The target is an HPr family phosphocarrier protein from Alicyclobacillaceae, and the sequence shown may be one domain of it. The site spans two helical stretches and their adjoining loops, with hydrophobic side chains lying among charged ones. The binder is a nanobody (VHH) of 121 residues.

Target sequence: MVQQSVKIALVRGLAARPAAEFVKMASSFESRVRIGRNGQWVDAKSILGVMSMALSQGDEIIVQADGADEDVALASLVKFLSAPGL

Starting binder: QVQLVESGGALVQPGGSLRLSCAASGFTVRDAYMRWYRQAPGKEREWVAGIASLTDITSYEDSVEGRFTISRDDARNTVYLQMNSLKPEDTAVYYCAAVDFDDYGGMQDYWGQGTQVTVSS

Here is the predicted structure of the unmutated complex.
Amino acid sequence: MVQQSVKIALVRGLAARPAAEFVKMASSFESRVRIGRNGQWVDAKSILGVMSMALSQGDEIIVQADGADEDVALASLVKFLSAPGL
Amino acid sequence: QVQLVESGGALVQPGGSLRLSCAASGFTVRDAYMRWYRQAPGKEREWVAGIASLTDITSYEDSVEGRFTISRDDARNTVYLQMNSLKPEDTAVYYCAAVDFDDYGGMQDYWGQGTQVTVSS
């Protein structure tokens, strides 16, 4: 299991379209992937879970990956969240 | 059009080695999450190895770690799977797969046709 803190750089945060792209990316990995804030964790592969966090640009979260491809999953998801996006 | 073309599958004895190639066209392999999967007869397809976009970070399924190496040649737009110390359990059709992420809402999951690897006496 690996995890990393990331400050969301996406200009629209994880609103509907960026959230859908994030969930699609997370779903491409074999690992279990979660995002957490303030001790609250949601499945990164669940659009409803991700949207429920109402994340905005500048929010700090933890990305967690657990599985055989956990290093690739973490690197890819952190990179996605660290870009200004759409 | 996007294409992934695998090659290099063969019949090999236990303990042998093979290198599989996956030549890509229609996208840049460096910009994609490139993966190898395999499917043995009567079994579900399983992930084998992956290499992250834009980096050299790699990951492997436990049973192949230390024996298989995924690599990428950006100049040839090709991904390789070097398979060493092959075992009968490695017998499968091997598939190259790509996830291409773009900034405009497209996530595309591409698959090759597969190449047969057979490990037996």
């Amino acid at each position: 299991m690996v995890q990393q803190s990331v400050k969301i750089a996406l200009v629209r945060g994880l609103a509907a379209r960026p959230a859908a792209e994030f969930v699609k990316m997370a779903s491409s990995f074999e690992s279990r992937v979660r995002i957490g804030r303030n001790g609250q964790w949601v499945d990164a592969k669940s659009i409803l879970g991700v949207m429920s966090m109402a994340l905005s640009q500048g929010d700090e979260i933890i990305v967690q990956a657990d599985g055989a491809d956990e290093d690739v999953a973490l690197a890819s998801l952190v990179k996605f969240l660290s870009a200004p996006g759409l | 059009q996007v294409q992934l073309v695998e090659s290099g599958g063969a019949l090999v004895q236990p303990g042998g080695s093979l290198r599989l190639s996956c030549a890509a066209s229609g996208f840049t392999v460096r910009d994609a999450y490139m993966r190898w999967y395999r499917q043995a007869p009567g079994k579900e397809r399983e992930w084998v190895a992956g290499i992250a976009s834009l980096t050299d970070i790699t990951s492997y399924e436990d049973s192949v770690e230390g024996r298989f190496t995924i690599s990428r040649d950006d100049a040839r737009n090709t991904v390789y799977l070097q398979m060493n110390s092959l075992k009968p359990e490695d017998t499968a059709v091997y598939y190259c797969a790509a996830v291409d992420f773009d900034d405009y809402g497209g996530m595309q999951d591409y698959w090759g046709q597969g190449t047969q690897v057979t490990v037996s006496s």

All structures and binding effects here are computed, and none is measured. Numbering runs sequentially along each chain, without an antibody scheme. Each variant is made from the best design so far, the baseline, and compared with it.

At the start, binder Tyr33 in CDR1 rests against target Phe29 and Val72 and hydrogen-bonds to Asp69. In the framework, Tyr37 hydrogen-bonds to target Glu30, and Trp47 covers target Glu30, Ala68 and Asp69. CDR2 follows the target from Asp69 to Lys79, while CDR3 meets target Lys24 and Met25.

## Variant 1: position 57

With p.Ile57Val in CDR2, computed binding goes up. Isoleucine lies against target Asp71 and Val72. Valine keeps both contacts and adds Ala75, and binder Ser59 now reaches target Val72 too. Losing one carbon may let CDR2 settle closer to the helix. This variant becomes the baseline.

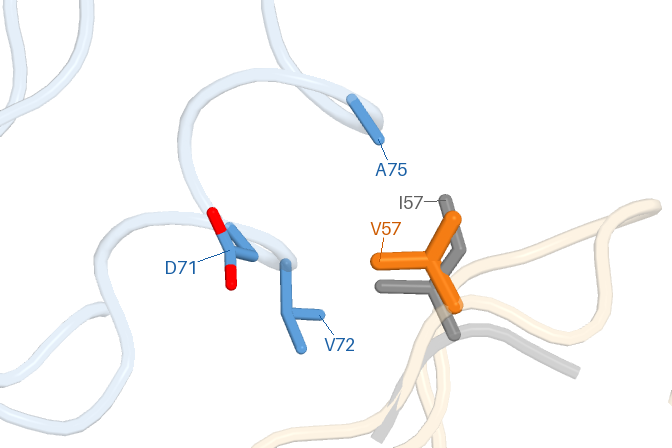
The edit p.Ile57Val beside target Asp71, Val72 and Ala75, with the old side chain gray, the new one orange and target residues blue. Only one of the repeated predictions is pictured each time, with dashes for its possible hydrogen bonds; the discussion ignores those that don't recur across predictions.

## Variant 2: position 33

The CDR1 edit p.Tyr33Arg makes the design far less likely to bind, by the model. Tyrosine sits against target Phe29 and Val72, whereas the arginine variant has no reliable placement on the target. A flexible, charged side chain is probably a poor substitute for a ring on this hydrophobic patch. Tyr33 stays.

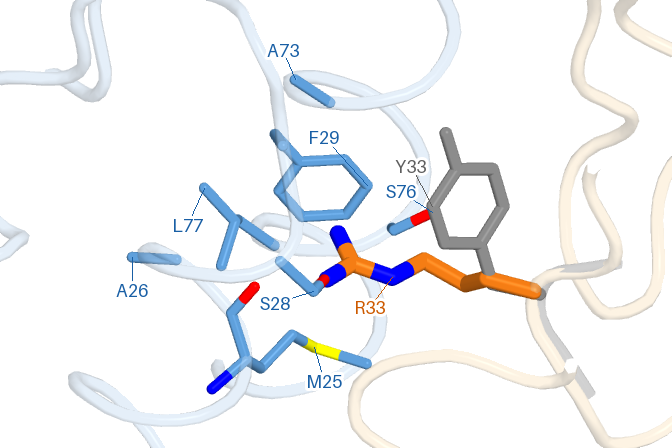
The edit p.Tyr33Arg, overlaid on the earlier pose, near target Met25, Ser28, Phe29 and Ser76.

## Variant 3: positions 57 and 107

Pairing p.Val57Ile in CDR2 with p.Met107Gln in CDR3 sends computed binding sharply down. In the baseline, Val57 touches target Asp71, Val72 and Ala75, and Met107 touches target Lys24. The variant yields no dependable complex. The first edit undoes the earlier gain, but the starting design docks with Ile57, and the contacts do not explain so large a fall. Neither edit is kept.

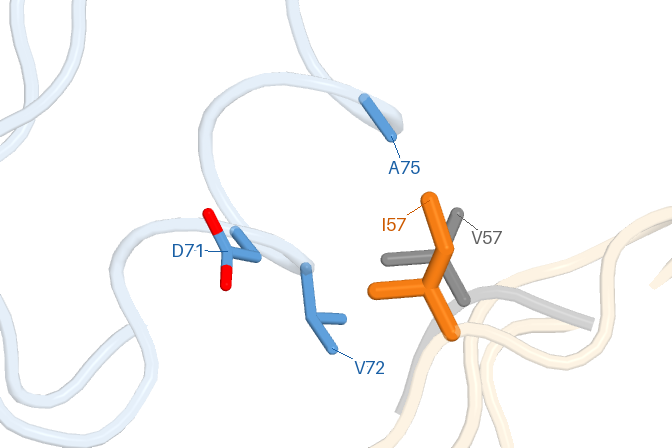
The edit p.Val57Ile beside target Asp71, Val72 and Ala75.

## Variant 4: position 107

After p.Met107Glu alone, computed binding is about level. Methionine's contact with target Lys24 disappears, and glutamate finds no lasting partner, although its charge could complement the lysine. Binder Phe101 meanwhile picks up target Ser28. The methionine contact appears dispensable here, which leaves the previous fall unexplained. The baseline keeps Met107.

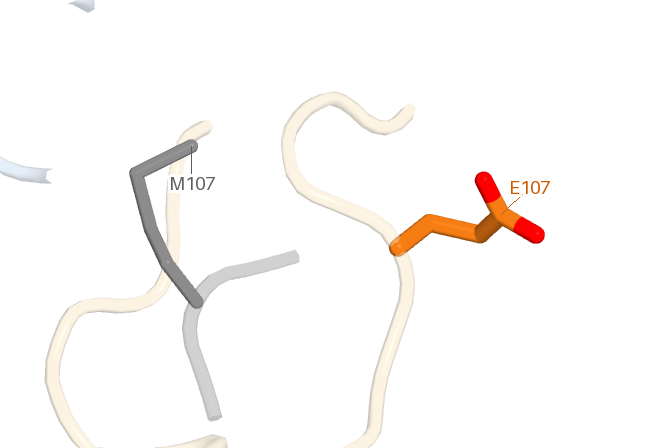
The edit p.Met107Glu, with the old binder overlaid on the new pose and no target residue near enough to draw.

## Variant 5: position 54

The design carrying p.Leu54Asp in CDR2 is more likely to bind, by the model. Leucine simply leans on target Lys79, while aspartate keeps that contact and adds a salt bridge. Pairing with the lysine's charge plausibly accounts for the gain, even though binder Ser59 loses its contact with target Val72. Asp54 is carried forward.

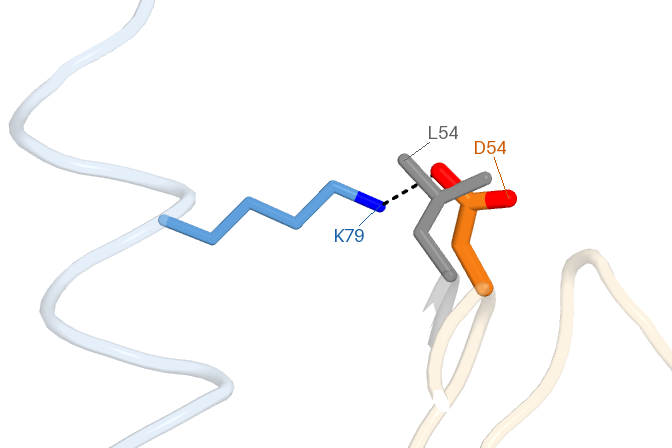
The edit p.Leu54Asp beside target Lys79.

## Variant 6: positions 53 and 59

Two CDR2 edits, p.Ser53Glu and p.Ser59Asn, together raise computed binding. Ser53 only grazes target Lys79, whereas Glu53 lies against target Ser76 and hydrogen-bonds to it. Ser59 contacts target Asp69, whereas Asn59 fits against Ala68, Asp69, Asp71 and Val72, with hydrogen bonds to the Asp71 side chain and the backbone of Asp71 and Val72.

An amide can both donate and accept hydrogen bonds, which seems to suit this junction of loop and helix. The gain cannot be assigned to either edit alone, and both enter the baseline.

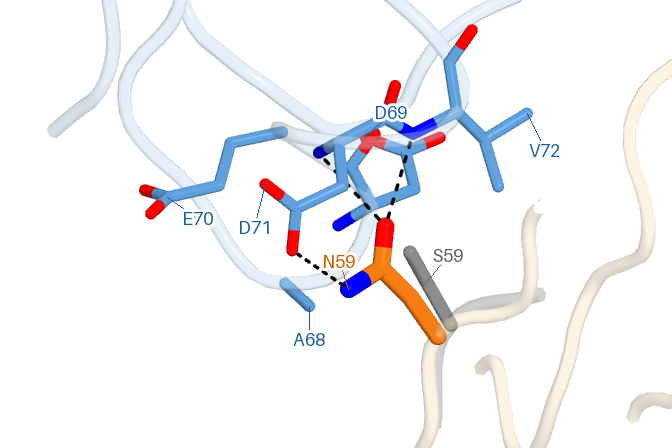
The edit p.Ser59Asn beside target Ala68, Asp69, Glu70, Asp71 and Val72.

## Variant 7: position 54

With p.Asp54Gly, computed binding goes down. Aspartate rests on target Lys79 and forms a salt bridge with it, but glycine hardly reaches it. The lost charge pair is the likely cost in this background, and a looser CDR2 may contribute. Asp54 remains.

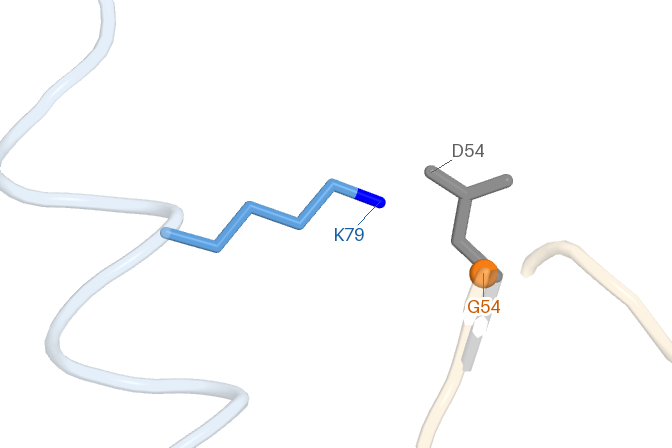
The edit p.Asp54Gly next to target Lys79.

## Variant 8: position 52

Introducing p.Ala52Trp in CDR2 leaves the nanobody much less likely to bind, by the model. Alanine's methyl group sits directly against target Val72, and with tryptophan no convincing bound arrangement emerges. There is probably too little room for an indole ring. The edit is dropped.

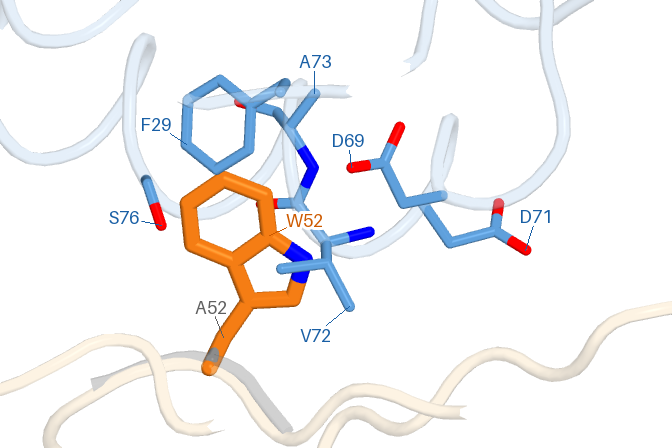
The edit p.Ala52Trp, overlaid on the earlier pose, near target Phe29, Asp69, Val72 and Ser76.

## Variant 9: position 59

The edit p.Asn59Lys brings computed binding steeply down. Asparagine hydrogen-bonds to target Asp71 and the backbone of Asp71 and Val72, while the lysine variant cannot be placed with confidence. A positive charge might look attractive beside target Asp69 and Asp71, but length and hydrogen-bond geometry appear to matter more. Asn59 is retained.

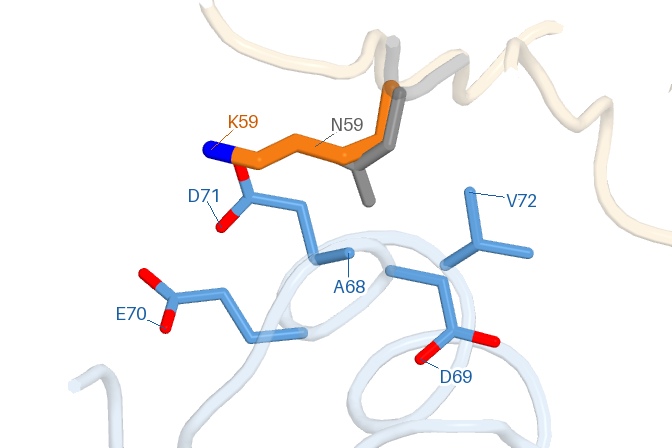
The edit p.Asn59Lys beside the target stretch from Ala68 to Val72.

## Variant 10: position 104

With p.Tyr104Gln in CDR3, the design is about as likely to bind as the baseline, by the model. Tyrosine only brushes target Glu21, and glutamine makes no consistent contact. Neither side chain seems to contribute much at this edge of the interface. The baseline keeps Tyr104.

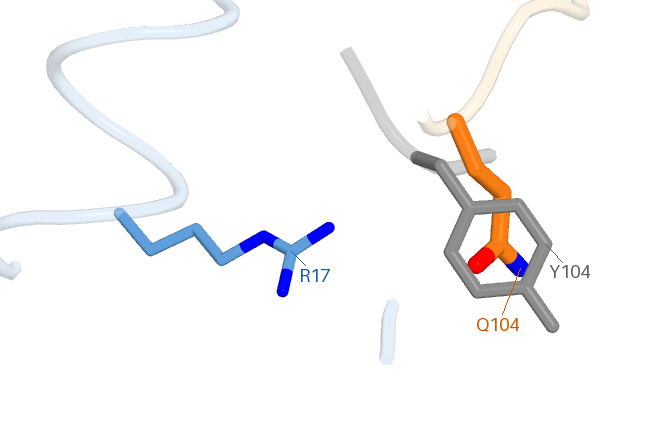
The edit p.Tyr104Gln near target Arg17.

## Variant 11: position 59

On making p.Asn59Trp, computed binding falls a long way. Asparagine's close fit against target Ala68, Asp69, Asp71 and Val72 gives way to an uncertain complex. Tryptophan is probably too bulky and cannot reproduce the amide's hydrogen bonds. Since serine is accommodated and lysine is not, a size limit seems plausible. The baseline is unchanged.

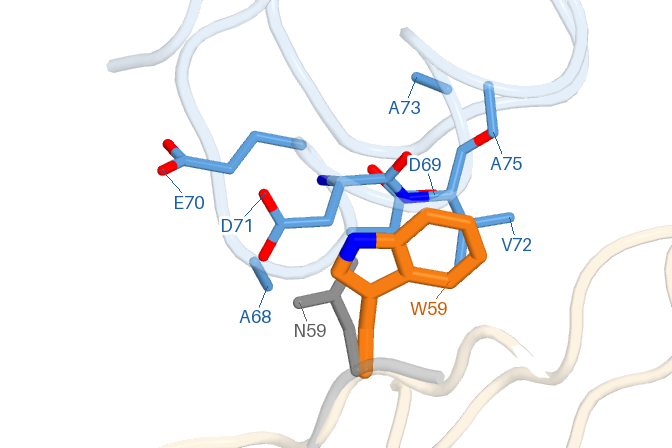
The edit p.Asn59Trp, overlaid on the earlier pose, near target Ala68, Asp69, Asp71 and Val72.

## Variant 12: position 33

The p.Tyr33Thr variant is far less likely to bind, by the model. In this baseline, tyrosine contacts target Phe29 and Val72 and hydrogen-bonds to Asp69. Threonine gives no trustworthy docking. It keeps a hydroxyl but is probably too short to cover the patch, and together with the arginine result this points to the value of the ring. Tyr33 stays.

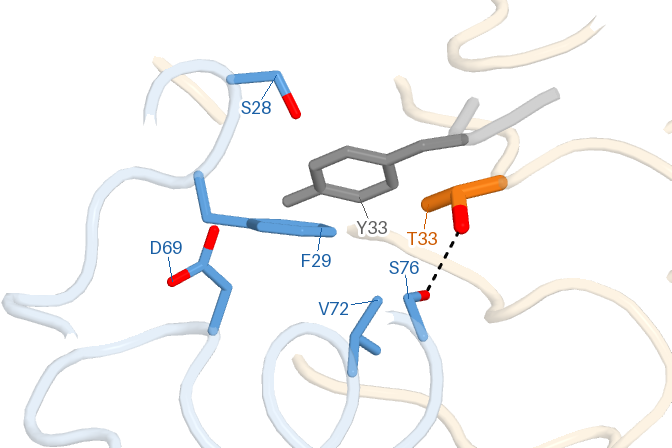
The edit p.Tyr33Thr among target Ser28, Phe29, Asp69, Val72 and Ser76.

## Variant 13: position 50

After p.Gly50Trp in CDR2, computed binding drops heavily. Glycine makes only glancing contact with target Val72, and the tryptophan variant has no well-defined bound position. A faint contact need not mean spare room, and a large side chain here probably crowds the target or neighbouring binder residues. Gly50 is kept.

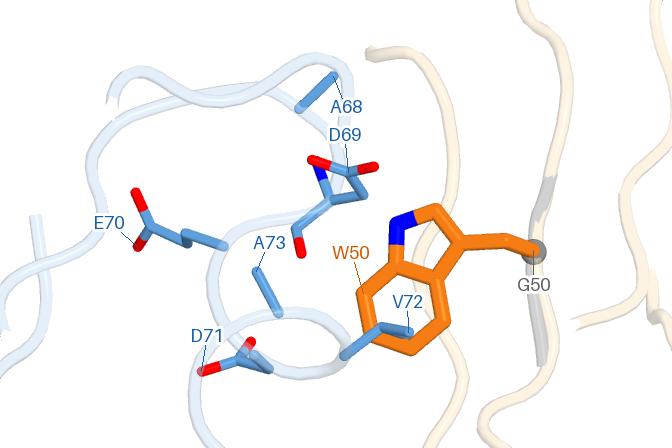
The edit p.Gly50Trp, overlaid on the earlier pose, beside the target stretch from Ala68 to Ala73.

## Variant 14: positions 57 and 59

Combining p.Val57Tyr and p.Asn59Arg makes the design much less likely to bind, by the model. Both original residues lie against target Asp71 and Val72, with Asn59 supplying hydrogen bonds, and the variant has no credible pose. Both edits add bulk against the same surface, so crowding is a reasonable inference, though their effects are not separated. Neither is carried forward.

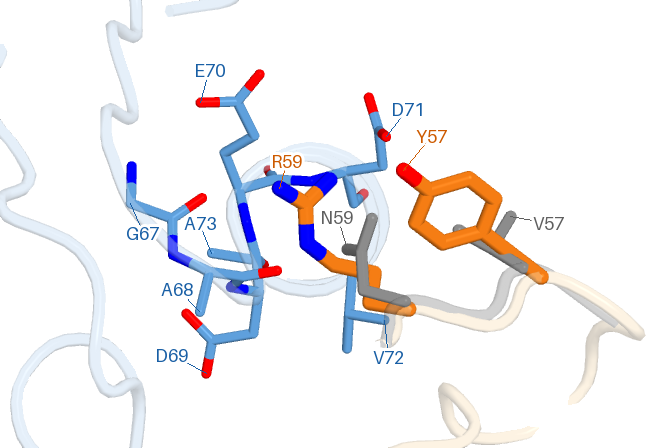
The edits p.Val57Tyr and p.Asn59Arg, overlaid on the earlier pose, beside the target stretch from Gly67 to Ala73.

## Variant 15: position 57

The single edit p.Val57Phe takes computed binding far down. Valine fits against target Asp71, Val72 and Ala75, whereas phenylalanine leaves the complex unresolved. Valine also outranks isoleucine, so this position seems to favor compactness over added hydrophobic surface. Val57 remains.

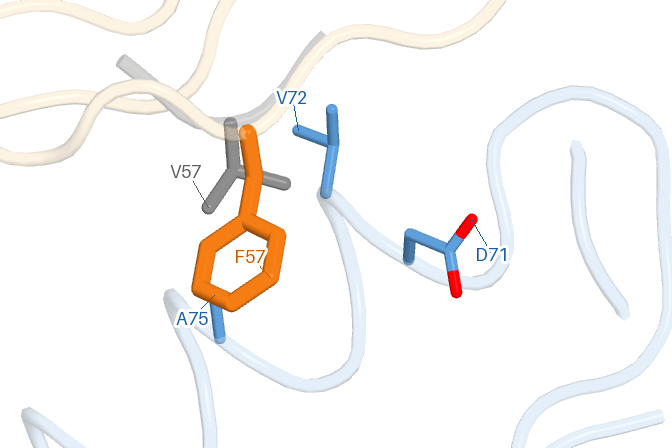
The edit p.Val57Phe beside target Asp71, Val72 and Ala75.

## Variant 16: position 106

With p.Gly106Glu in CDR3, the nanobody is more likely to bind, by the model. Glycine has no stable partner, while glutamate forms a salt bridge with target Lys24. Binder Phe101 gains contact with target Phe80, and the backbones of binder Tyr104 and Met107 hydrogen-bond to target Arg17 and Glu21, respectively.

In exchange, binder Tyr33 loses its hydrogen bond to target Asp69, binder Val99 leaves target Ser28, and Phe101 leaves target Phe29. The new charge pair may anchor CDR3 in a somewhat different position along the helix. Glu106 joins the baseline.

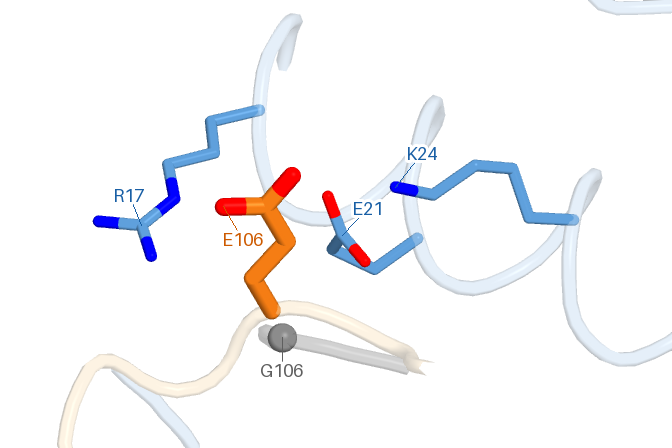
The edit p.Gly106Glu, with the old binder overlaid on the new pose, near target Arg17, Glu21 and Lys24.

## Variant 17: position 54

Repeating p.Asp54Gly on this baseline leaves computed binding essentially unchanged. The salt bridge with target Lys79 again gives way to a faint touch, so the local contacts do not explain the difference from variant 7. Possibly the new CDR3 interactions make the complex less dependent on this pair. The baseline keeps Asp54.

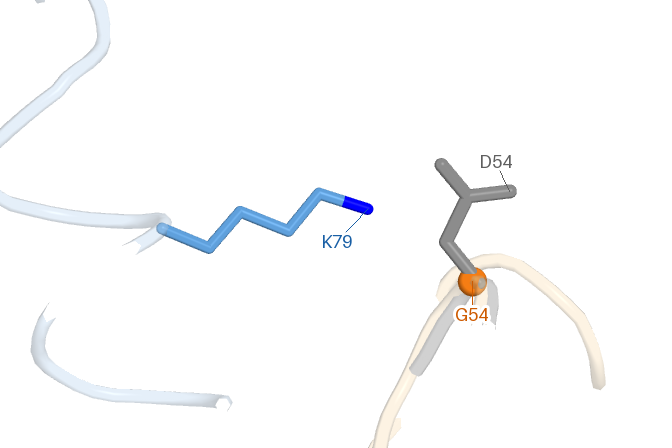
The edit p.Asp54Gly beside target Lys79.

## Final design

The best design is variant 16, which carries p.Ser53Glu, p.Leu54Asp, p.Ile57Val, p.Ser59Asn and p.Gly106Glu. By the model, it is far more likely to bind than the start, and its interface is predicted with confidence.

Final binder: QVQLVESGGALVQPGGSLRLSCAASGFTVRDAYMRWYRQAPGKEREWVAGIAEDTDVTNYEDSVEGRFTISRDDARNTVYLQMNSLKPEDTAVYYCAAVDFDDYGEMQDYWGQGTQVTVSS

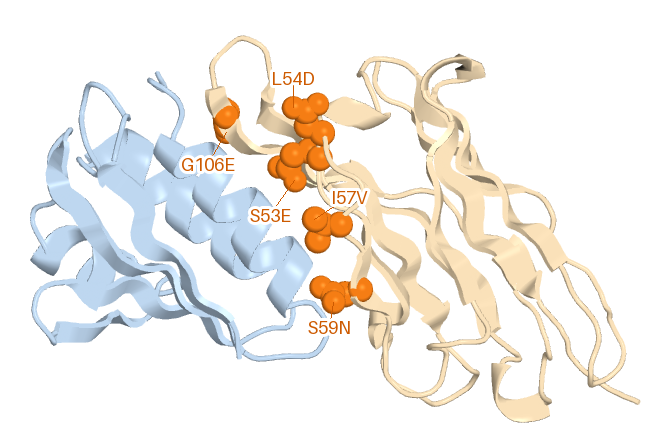
The whole final complex, with the target pale blue, the binder pale orange and side chains that differ from the start as orange spheres.

## What this target wants

The predictions favor a close fit around target Val72. On the binder, that means aromatic Tyr33 against target Phe29 and Val72, very small residues at 50 and 52, and compact, hydrophobic Val57. Position 59 suits a short polar side chain, with asparagine hydrogen-bonding to target Asp71 and the nearby backbone. Framework Tyr37 and Trp47 meet the target loops, and CDR3 Phe101 meets target Met25 and Phe80, though no variant tests these binder positions.

Around this core, the predictions favor acidic binder residues with a specific partner: Glu106 for target Lys24, and Asp54 for target Lys79, although the latter matters less once Glu106 is present. Glu53 reaches target Ser76, but its benefit is seen only together with Asn59. Binder positions 104 and 107 each accept a polar replacement without gain, though glutamine at 107 is part of a strongly disfavored pair.

The changes to avoid, by the model, are removing the ring at 33, placing large aromatics at 50, 52, 57 or 59, and putting a long, positive side chain at 59 merely because the target nearby is acidic.